Side-chain swaps in a minibinder against a Methanothrix phosphoesterase

A phenylalanine on a strand of the target, a Methanothrix phosphoesterase, offered an aromatic surface to a 63-residue minibinder, with two arginines and a pairable strand edge nearby.

Target sequence: MKILLISDTHLDRISEELLKTLSGYDMILHAGDLVSMEVYTDLKTLGETHAVAGNSDHPDVRRSLPERLKLDIEGLRVGIIHRPSHSPDSPGISLMAREMDVDLLVFGHFHKPVFERDGSRMMVCPGSPTCPRLSPPSVAELLVEGGRASIRIVPVGRPMCGYLRFAETLYLNGSSGQC

Starting binder: SEEMERRIAAYFNEMQHVLLPGGSVTYIPEKLSIIVELEDADGNIRSLTLENEEEIRKFLSQR

Predicted starting complex, target first:
Amino acid sequence: MKILLISDTHLDRISEELLKTLSGYDMILHAGDLVSMEVYTDLKTLGETHAVAGNSDHPDVRRSLPERLKLDIEGLRVGIIHRPSHSPDSPGISLMAREMDVDLLVFGHFHKPVFERDGSRMMVCPGSPTCPRLSPPSVAELLVEGGRASIRIVPVGRPMCGYLRFAETLYLNGSSGQC
Amino acid sequence: SEEMERRIAAYFNEMQHVLLPGGSVTYIPEKLSIIVELEDADGNIRSLTLENEEEIRKFLSQR
């Protein structure tokens, strides 16, 4: 099973161009800060979508989506939460993964890729495809086969033109003021 | 070993910050391996599998 991990989109809607780049997954997990229900609806057009509410989400999103989720994906226990800790400190993230009793914790909030491992337990933040902070725009891919997981961090946009696309993304998002 | 697992995971976390946006990095925990995919000047994707700490360190030293 091939799963898209995405977070901190900070959009009112996902453009058709971005939706195309997010297609081809069996499931989509969104770790919060969408920030509109239209983003959730846009992602559902691509496939099965599970999302949590983040701290910057509009009130209707916070009423409609849970603060945390726990899924079983082919025997892998997967938790989703937007803000696992007040800081990016590894002990706080690992503690949340243990509290939720998951093999993998998917989280957001930091707008950059983060990966930690504590024994057999993994914790991943995919970054942001549209509102990165001190990082190029990104998502993550989770591949689950035979109860085993692999994680790939994926840049959004063309690798050779990544800086130009990154700068263009900041310009457009900066004019909206949503990051 | 848990210590080796921790070191490989730390390399994976660090490599994301070094290689983005120019490439992608895959972690395969059962094999303690990292796959790096880079686009060359011609637009071709080159894939490299790093299967141990020595290969990872060698790759990073060539930057």

Initially, the binder's first helix lay against that residue, target Phe115, while its first strand paired with the backbone of target Ile151 and Ile153. Residues numbered above 100 belong to the target, the others to the binder. All structures and effects described here were computed, not measured. Each candidate was compared with its parent, the best design up to that point.

1. P21N replaced a first-helix proline touching target Pro136, and Y27F a first-strand tyrosine that contacted Phe115 and Met122 and hydrogen-bonded to Arg117. Predicted affinity was much higher, and both swaps were kept. Phe27 retained Phe115, Arg117 packing and a backbone bond to Ile151, so the hydroxyl appeared dispensable. Asn21 had no steady partner, but binder Leu19 gained Pro136 and Ile153, suggesting a resettled helix. Neither swap could be credited alone.

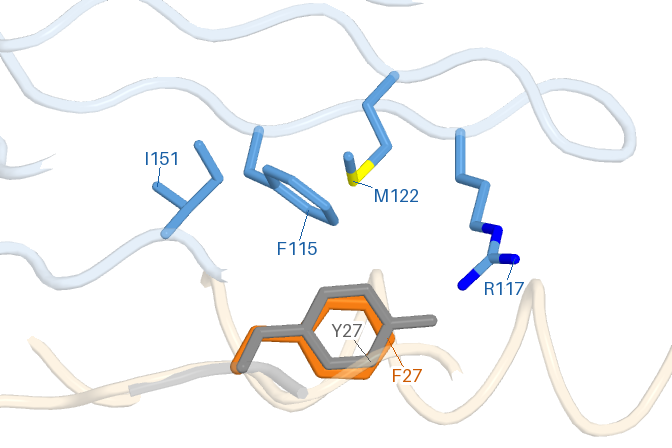
Y27F with target Phe115, Arg117, Met122 and Ile151 (old side chain gray, new orange, target blue). Throughout, dashed lines are the polar contacts of just the one model drawn; a bond that most other predictions lack is treated as absent in the text.

2. S24T changed a first-strand serine hydrogen-bonded to target Arg152, and L38I a second-strand leucine without steady target contact. The calculation favored the pair, which joined the parent. Thr24 rested against Arg152 without the hydrogen bond, and Ile38 remained off the interface. The binder shifted, its Ala9 and Phe12 leaving Phe115 as Ile34 arrived there and Ser33 bonded to Arg117. Both new residues are beta-branched, which may have steadied the strands.

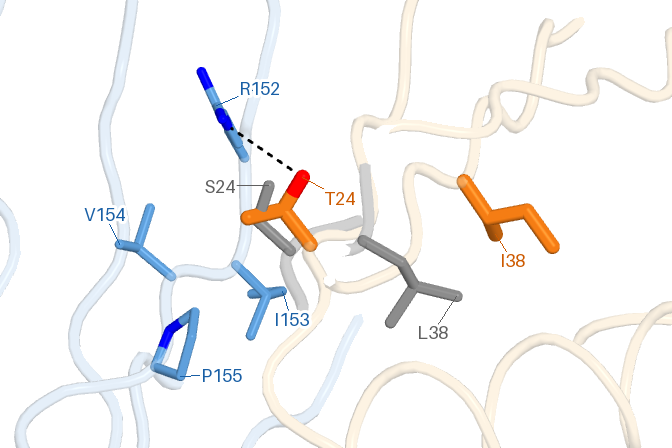
S24T and L38I with target Arg152, Ile153, Val154 and Pro155.

3. F27M and P29I altered the first strand, where Phe27 touched target Phe115 and Pro29 met Met122, Ala149 and Ser150. Predicted binding was greatly reduced. No reliable pose emerged, perhaps because losing a flat ring and a rigid proline together loosened the strand's fit.

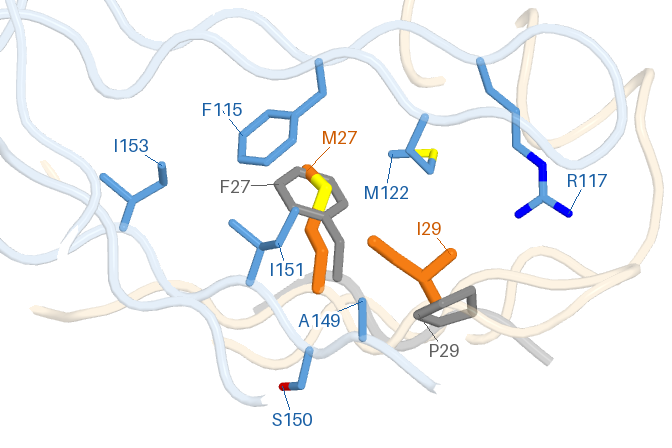
F27M and P29I with target Phe115, Met122, Ala149 and Ser150.

4. L20F enlarged a first-helix leucine that grazed target Pro136 and Met160. Predicted affinity decreased. Phe20 lay against Ser135 and Pro136, and the binder moved, gaining a salt bridge from its Glu5 to Arg117 but losing the Ser33 and Ile34 contacts. Accommodating the ring apparently cost more along the second strand than it returned.

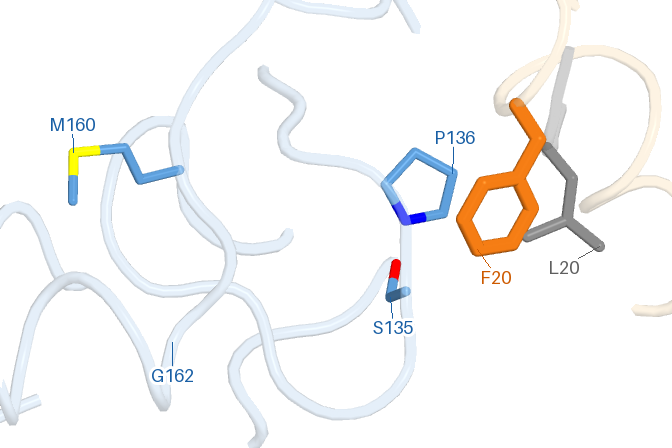
L20F with target Ser135, Pro136 and Met160.

5. T24Q and I56W replaced a first-strand threonine against target Arg152 and a second-helix isoleucine against Arg117. This candidate was strongly disfavored by the calculation. It could not be placed confidently; tryptophan may have been too bulky, or glutamine less supportive of the strand.

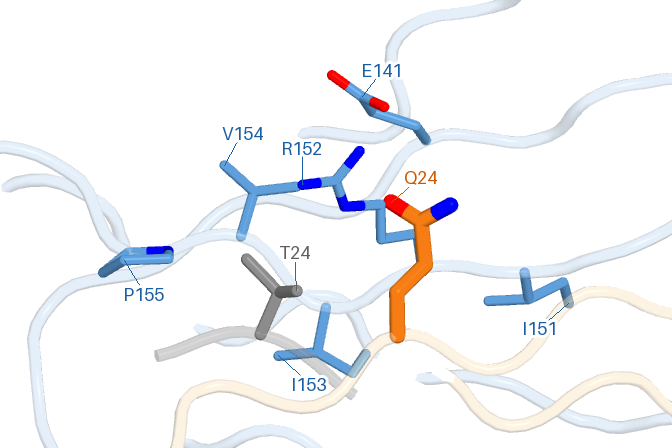
T24Q laid onto the parent's pose, with target Glu141, Arg152 and Val154.

6. G22F added a ring to a loop glycine in light contact with target Pro155 and Pro159. The swap was predicted to weaken binding greatly. The pose was uncertain, possibly because the turn between helix and strand needed glycine's backbone freedom.

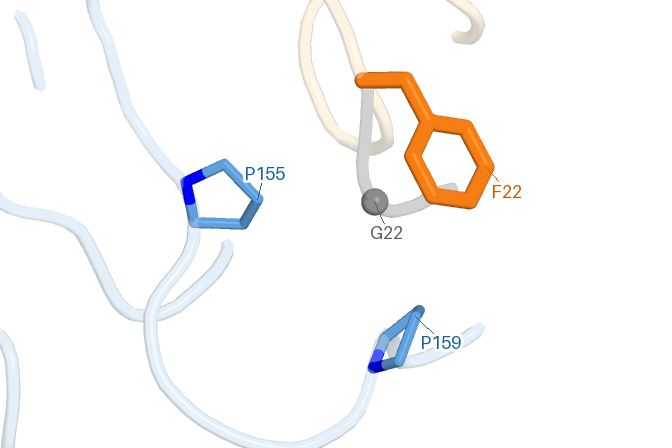
G22F laid onto the parent's pose, with target Pro155 and Pro159.

7. G23Y changed the next loop glycine, which brushed target Ile153 and Pro155. Predicted affinity was far lower. No dependable arrangement was found, and this position too may have required backbone angles that residues with side chains adopt poorly.

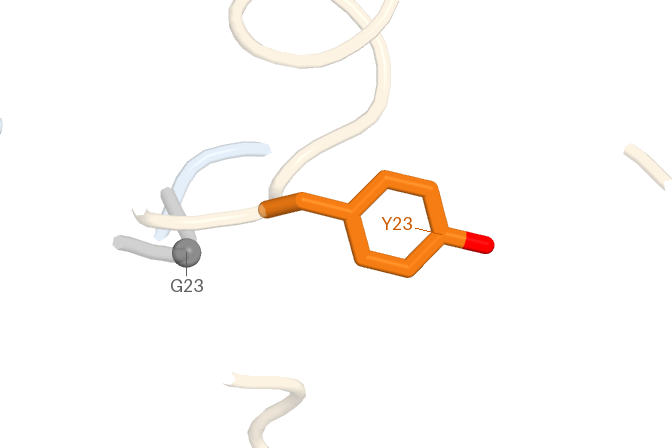
G23Y, with no target residue near enough to draw.

8. G22E and G23N put polar residues in place of both glycines, at the fringe of target Pro155. Predicted affinity decreased sharply. The binder again lacked a trustworthy pose. Since polar and aromatic replacements fared alike, the loss of glycine seemed the likelier cause than side-chain chemistry.

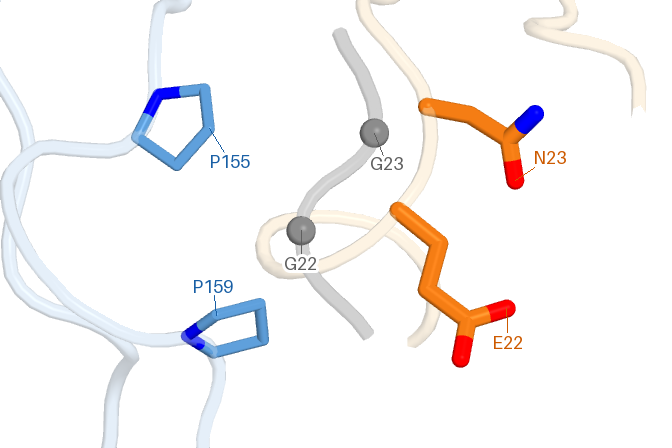
G22E and G23N laid onto the parent's pose, with target Pro155 and Pro159.

9. L19Y and L20I exchanged two first-helix leucines, one resting on target Ile153, the other skimming Pro136 and Met160. The calculation heavily disfavored the pair. Contacts could not be assigned reliably. Tyrosine might have crowded Ile153, and isoleucine generally suits helices less well than leucine.

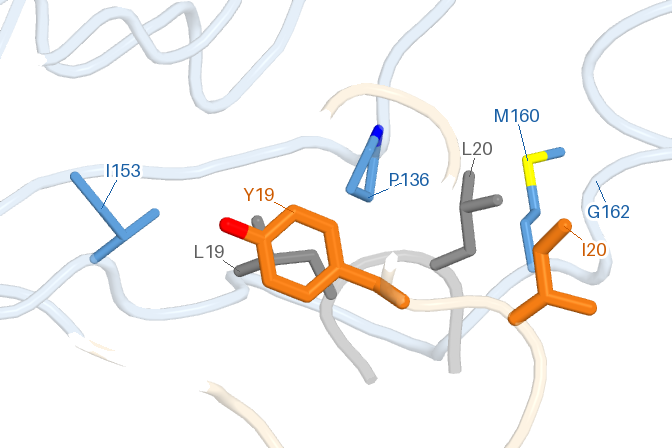
L19Y and L20I laid onto the parent's pose, with target Pro136, Ile153 and Met160.

10. P29L replaced the proline against target Met122, Ala149 and Ser150, and L60Q a second-helix leucine covering Phe115, Glu116 and Arg117. Predicted binding was much reduced. Leu29 nevertheless reached Phe115 and made a backbone bond with Ala149, while Gln60 left Phe115 and hydrogen-bonded to the Arg117 backbone. The new bonds probably could not offset lost hydrophobic cover or lost proline rigidity.

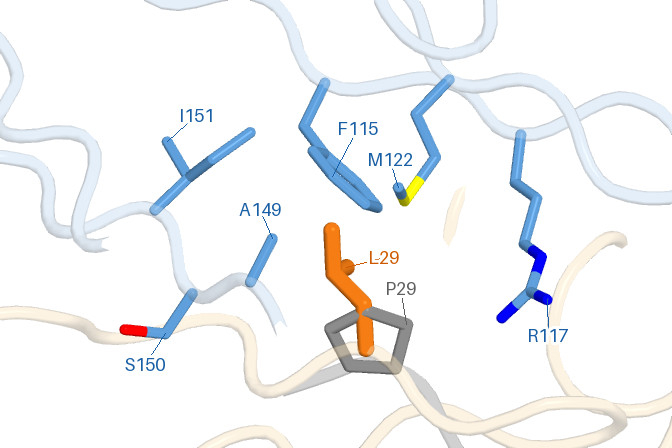
P29L with target Phe115, Met122, Ala149 and Ser150.

11. N21F changed the asparagine ending the first helix, in marginal contact with target Pro159. A large decrease in predicted affinity followed. The pose was too uncertain for contacts to explain it.

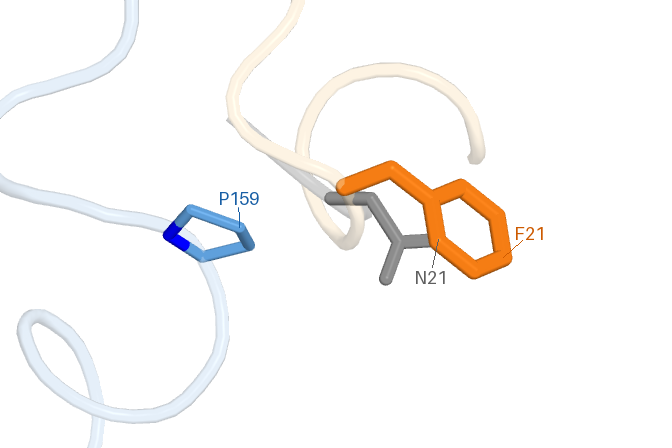
N21F with target Pro159.

12. V25E replaced the first-strand valine whose backbone paired with target Ile153, and P29Y the proline beside Met122. Together they were predicted to weaken binding severely. No convincing complex resulted. Glutamate's lower strand preference could have disturbed the pairing, or tyrosine could have overfilled the proline's niche.

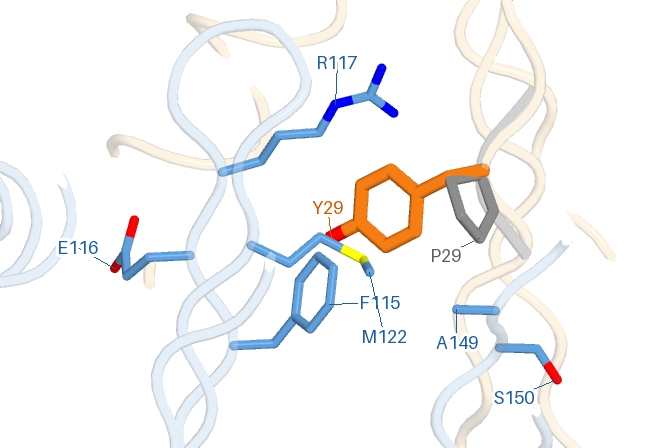
P29Y laid onto the parent's pose, with target Arg117, Met122 and Ala149.

13. P29V changed that same proline, and E39W a second-strand glutamate just reaching target Arg152. Predicted affinity was much lower. The binder's placement was unresolved. Proline loss was again a suspect, although removing a negative charge near the arginine might also have mattered.

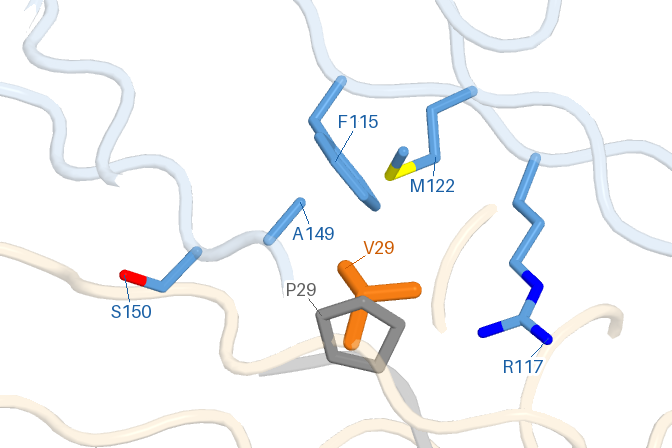
P29V with target Met122, Ala149 and Ser150.

14. I34L moved the branch point of a second-strand side chain lying against target Phe115 and Arg117. Predicted binding was improved, and this candidate became the parent. Leu34 kept only the Phe115 contact. Leucine's shape may have fitted the ring better, though the contacts alone did not explain the gain.

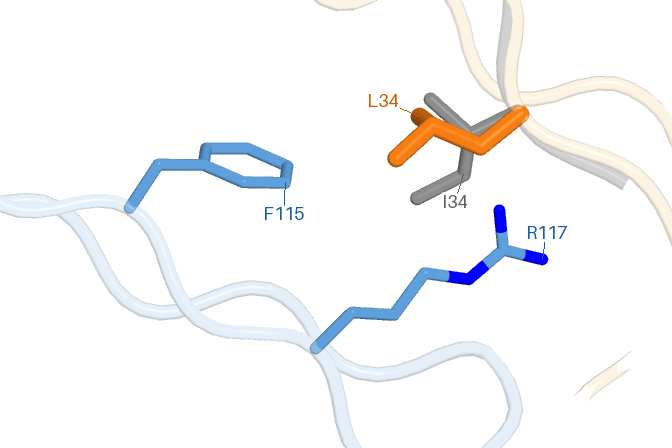
I34L with target Phe115 and Arg117.

15. G22F, at the glycine near target Pro155 and Pro159, came with S33D, at a second-strand serine whose backbone bonded to Arg117. The combination was strongly disfavored by the calculation. The binder took a different pose, with Phe22 on Pro113, Phe115 and Ile153, and Asp33 scarcely meeting Arg117 despite their opposite charges. An altered turn may have displaced the parent's arrangement.

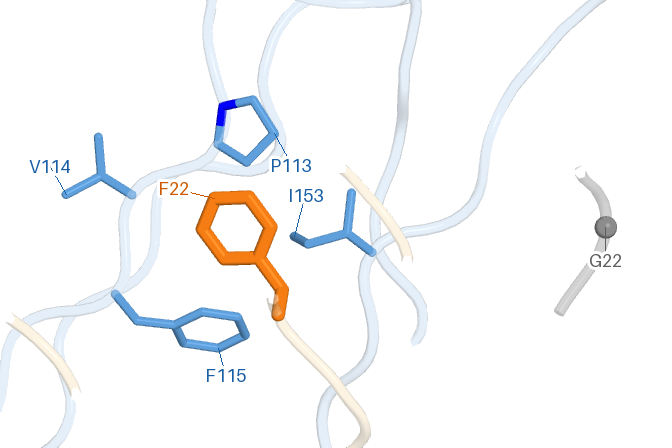
G22F, with the parent laid onto the new pose, beside target Pro113, Phe115 and Ile153.

16. T26F replaced a first-strand threonine against target Arg152, and P29V the proline on Met122 and Ala149. Predicted affinity decreased steeply. Phe26 touched Ile151 and Arg152, while Val29 kept Met122 but traded Ala149 for Arg117. Added contacts again seemed a poor substitute for proline, though Phe26 could have shared responsibility.

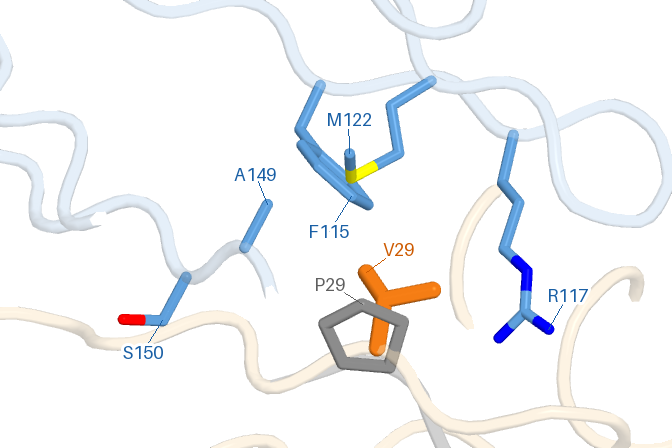
P29V with target Arg117, Met122 and Ala149.

The best design was candidate 14, carrying P21N, S24T, Y27F, I34L and L38I. Its interface was modelled with confidence, and its predicted affinity was far higher than the starting binder's.

Final binder: SEEMERRIAAYFNEMQHVLLNGGTVTFIPEKLSLIVEIEDADGNIRSLTLENEEEIRKFLSQR

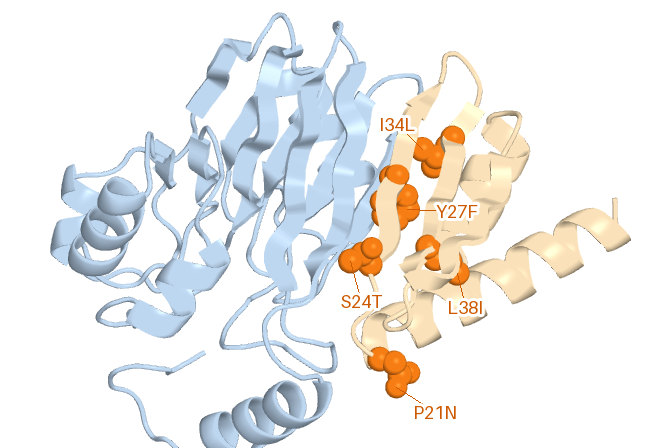
The final complex, with the target pale blue, the binder pale orange and side chains differing from the start as orange spheres.

The predictions favored a binder strand paired with the target's, through backbone bonds from Val25 to target Ile153 and from Phe27 to target Ile151. They favored hydrophobic side chains around target Phe115, supplied by Phe27, Leu34 and Leu60, with aliphatic Leu19 and Leu20 against target Ile153 and Pro136. The target's arginines were met without salt bridges: compact Thr24 and Thr26 lay against Arg152, while Arg117 received packing from Ile56 and Leu60 and hydrogen bonds from the Lys31 and Ser33 backbones.

The predictions disfavored replacing binder Gly22 or Gly23 and placing phenylalanine at 20 or 21. Every candidate lacking Pro29 also had much lower predicted affinity, although each carried a second swap. Overall, the calculations favored small changes in shape that preserved the turn and strand pairing over added bulk or charge.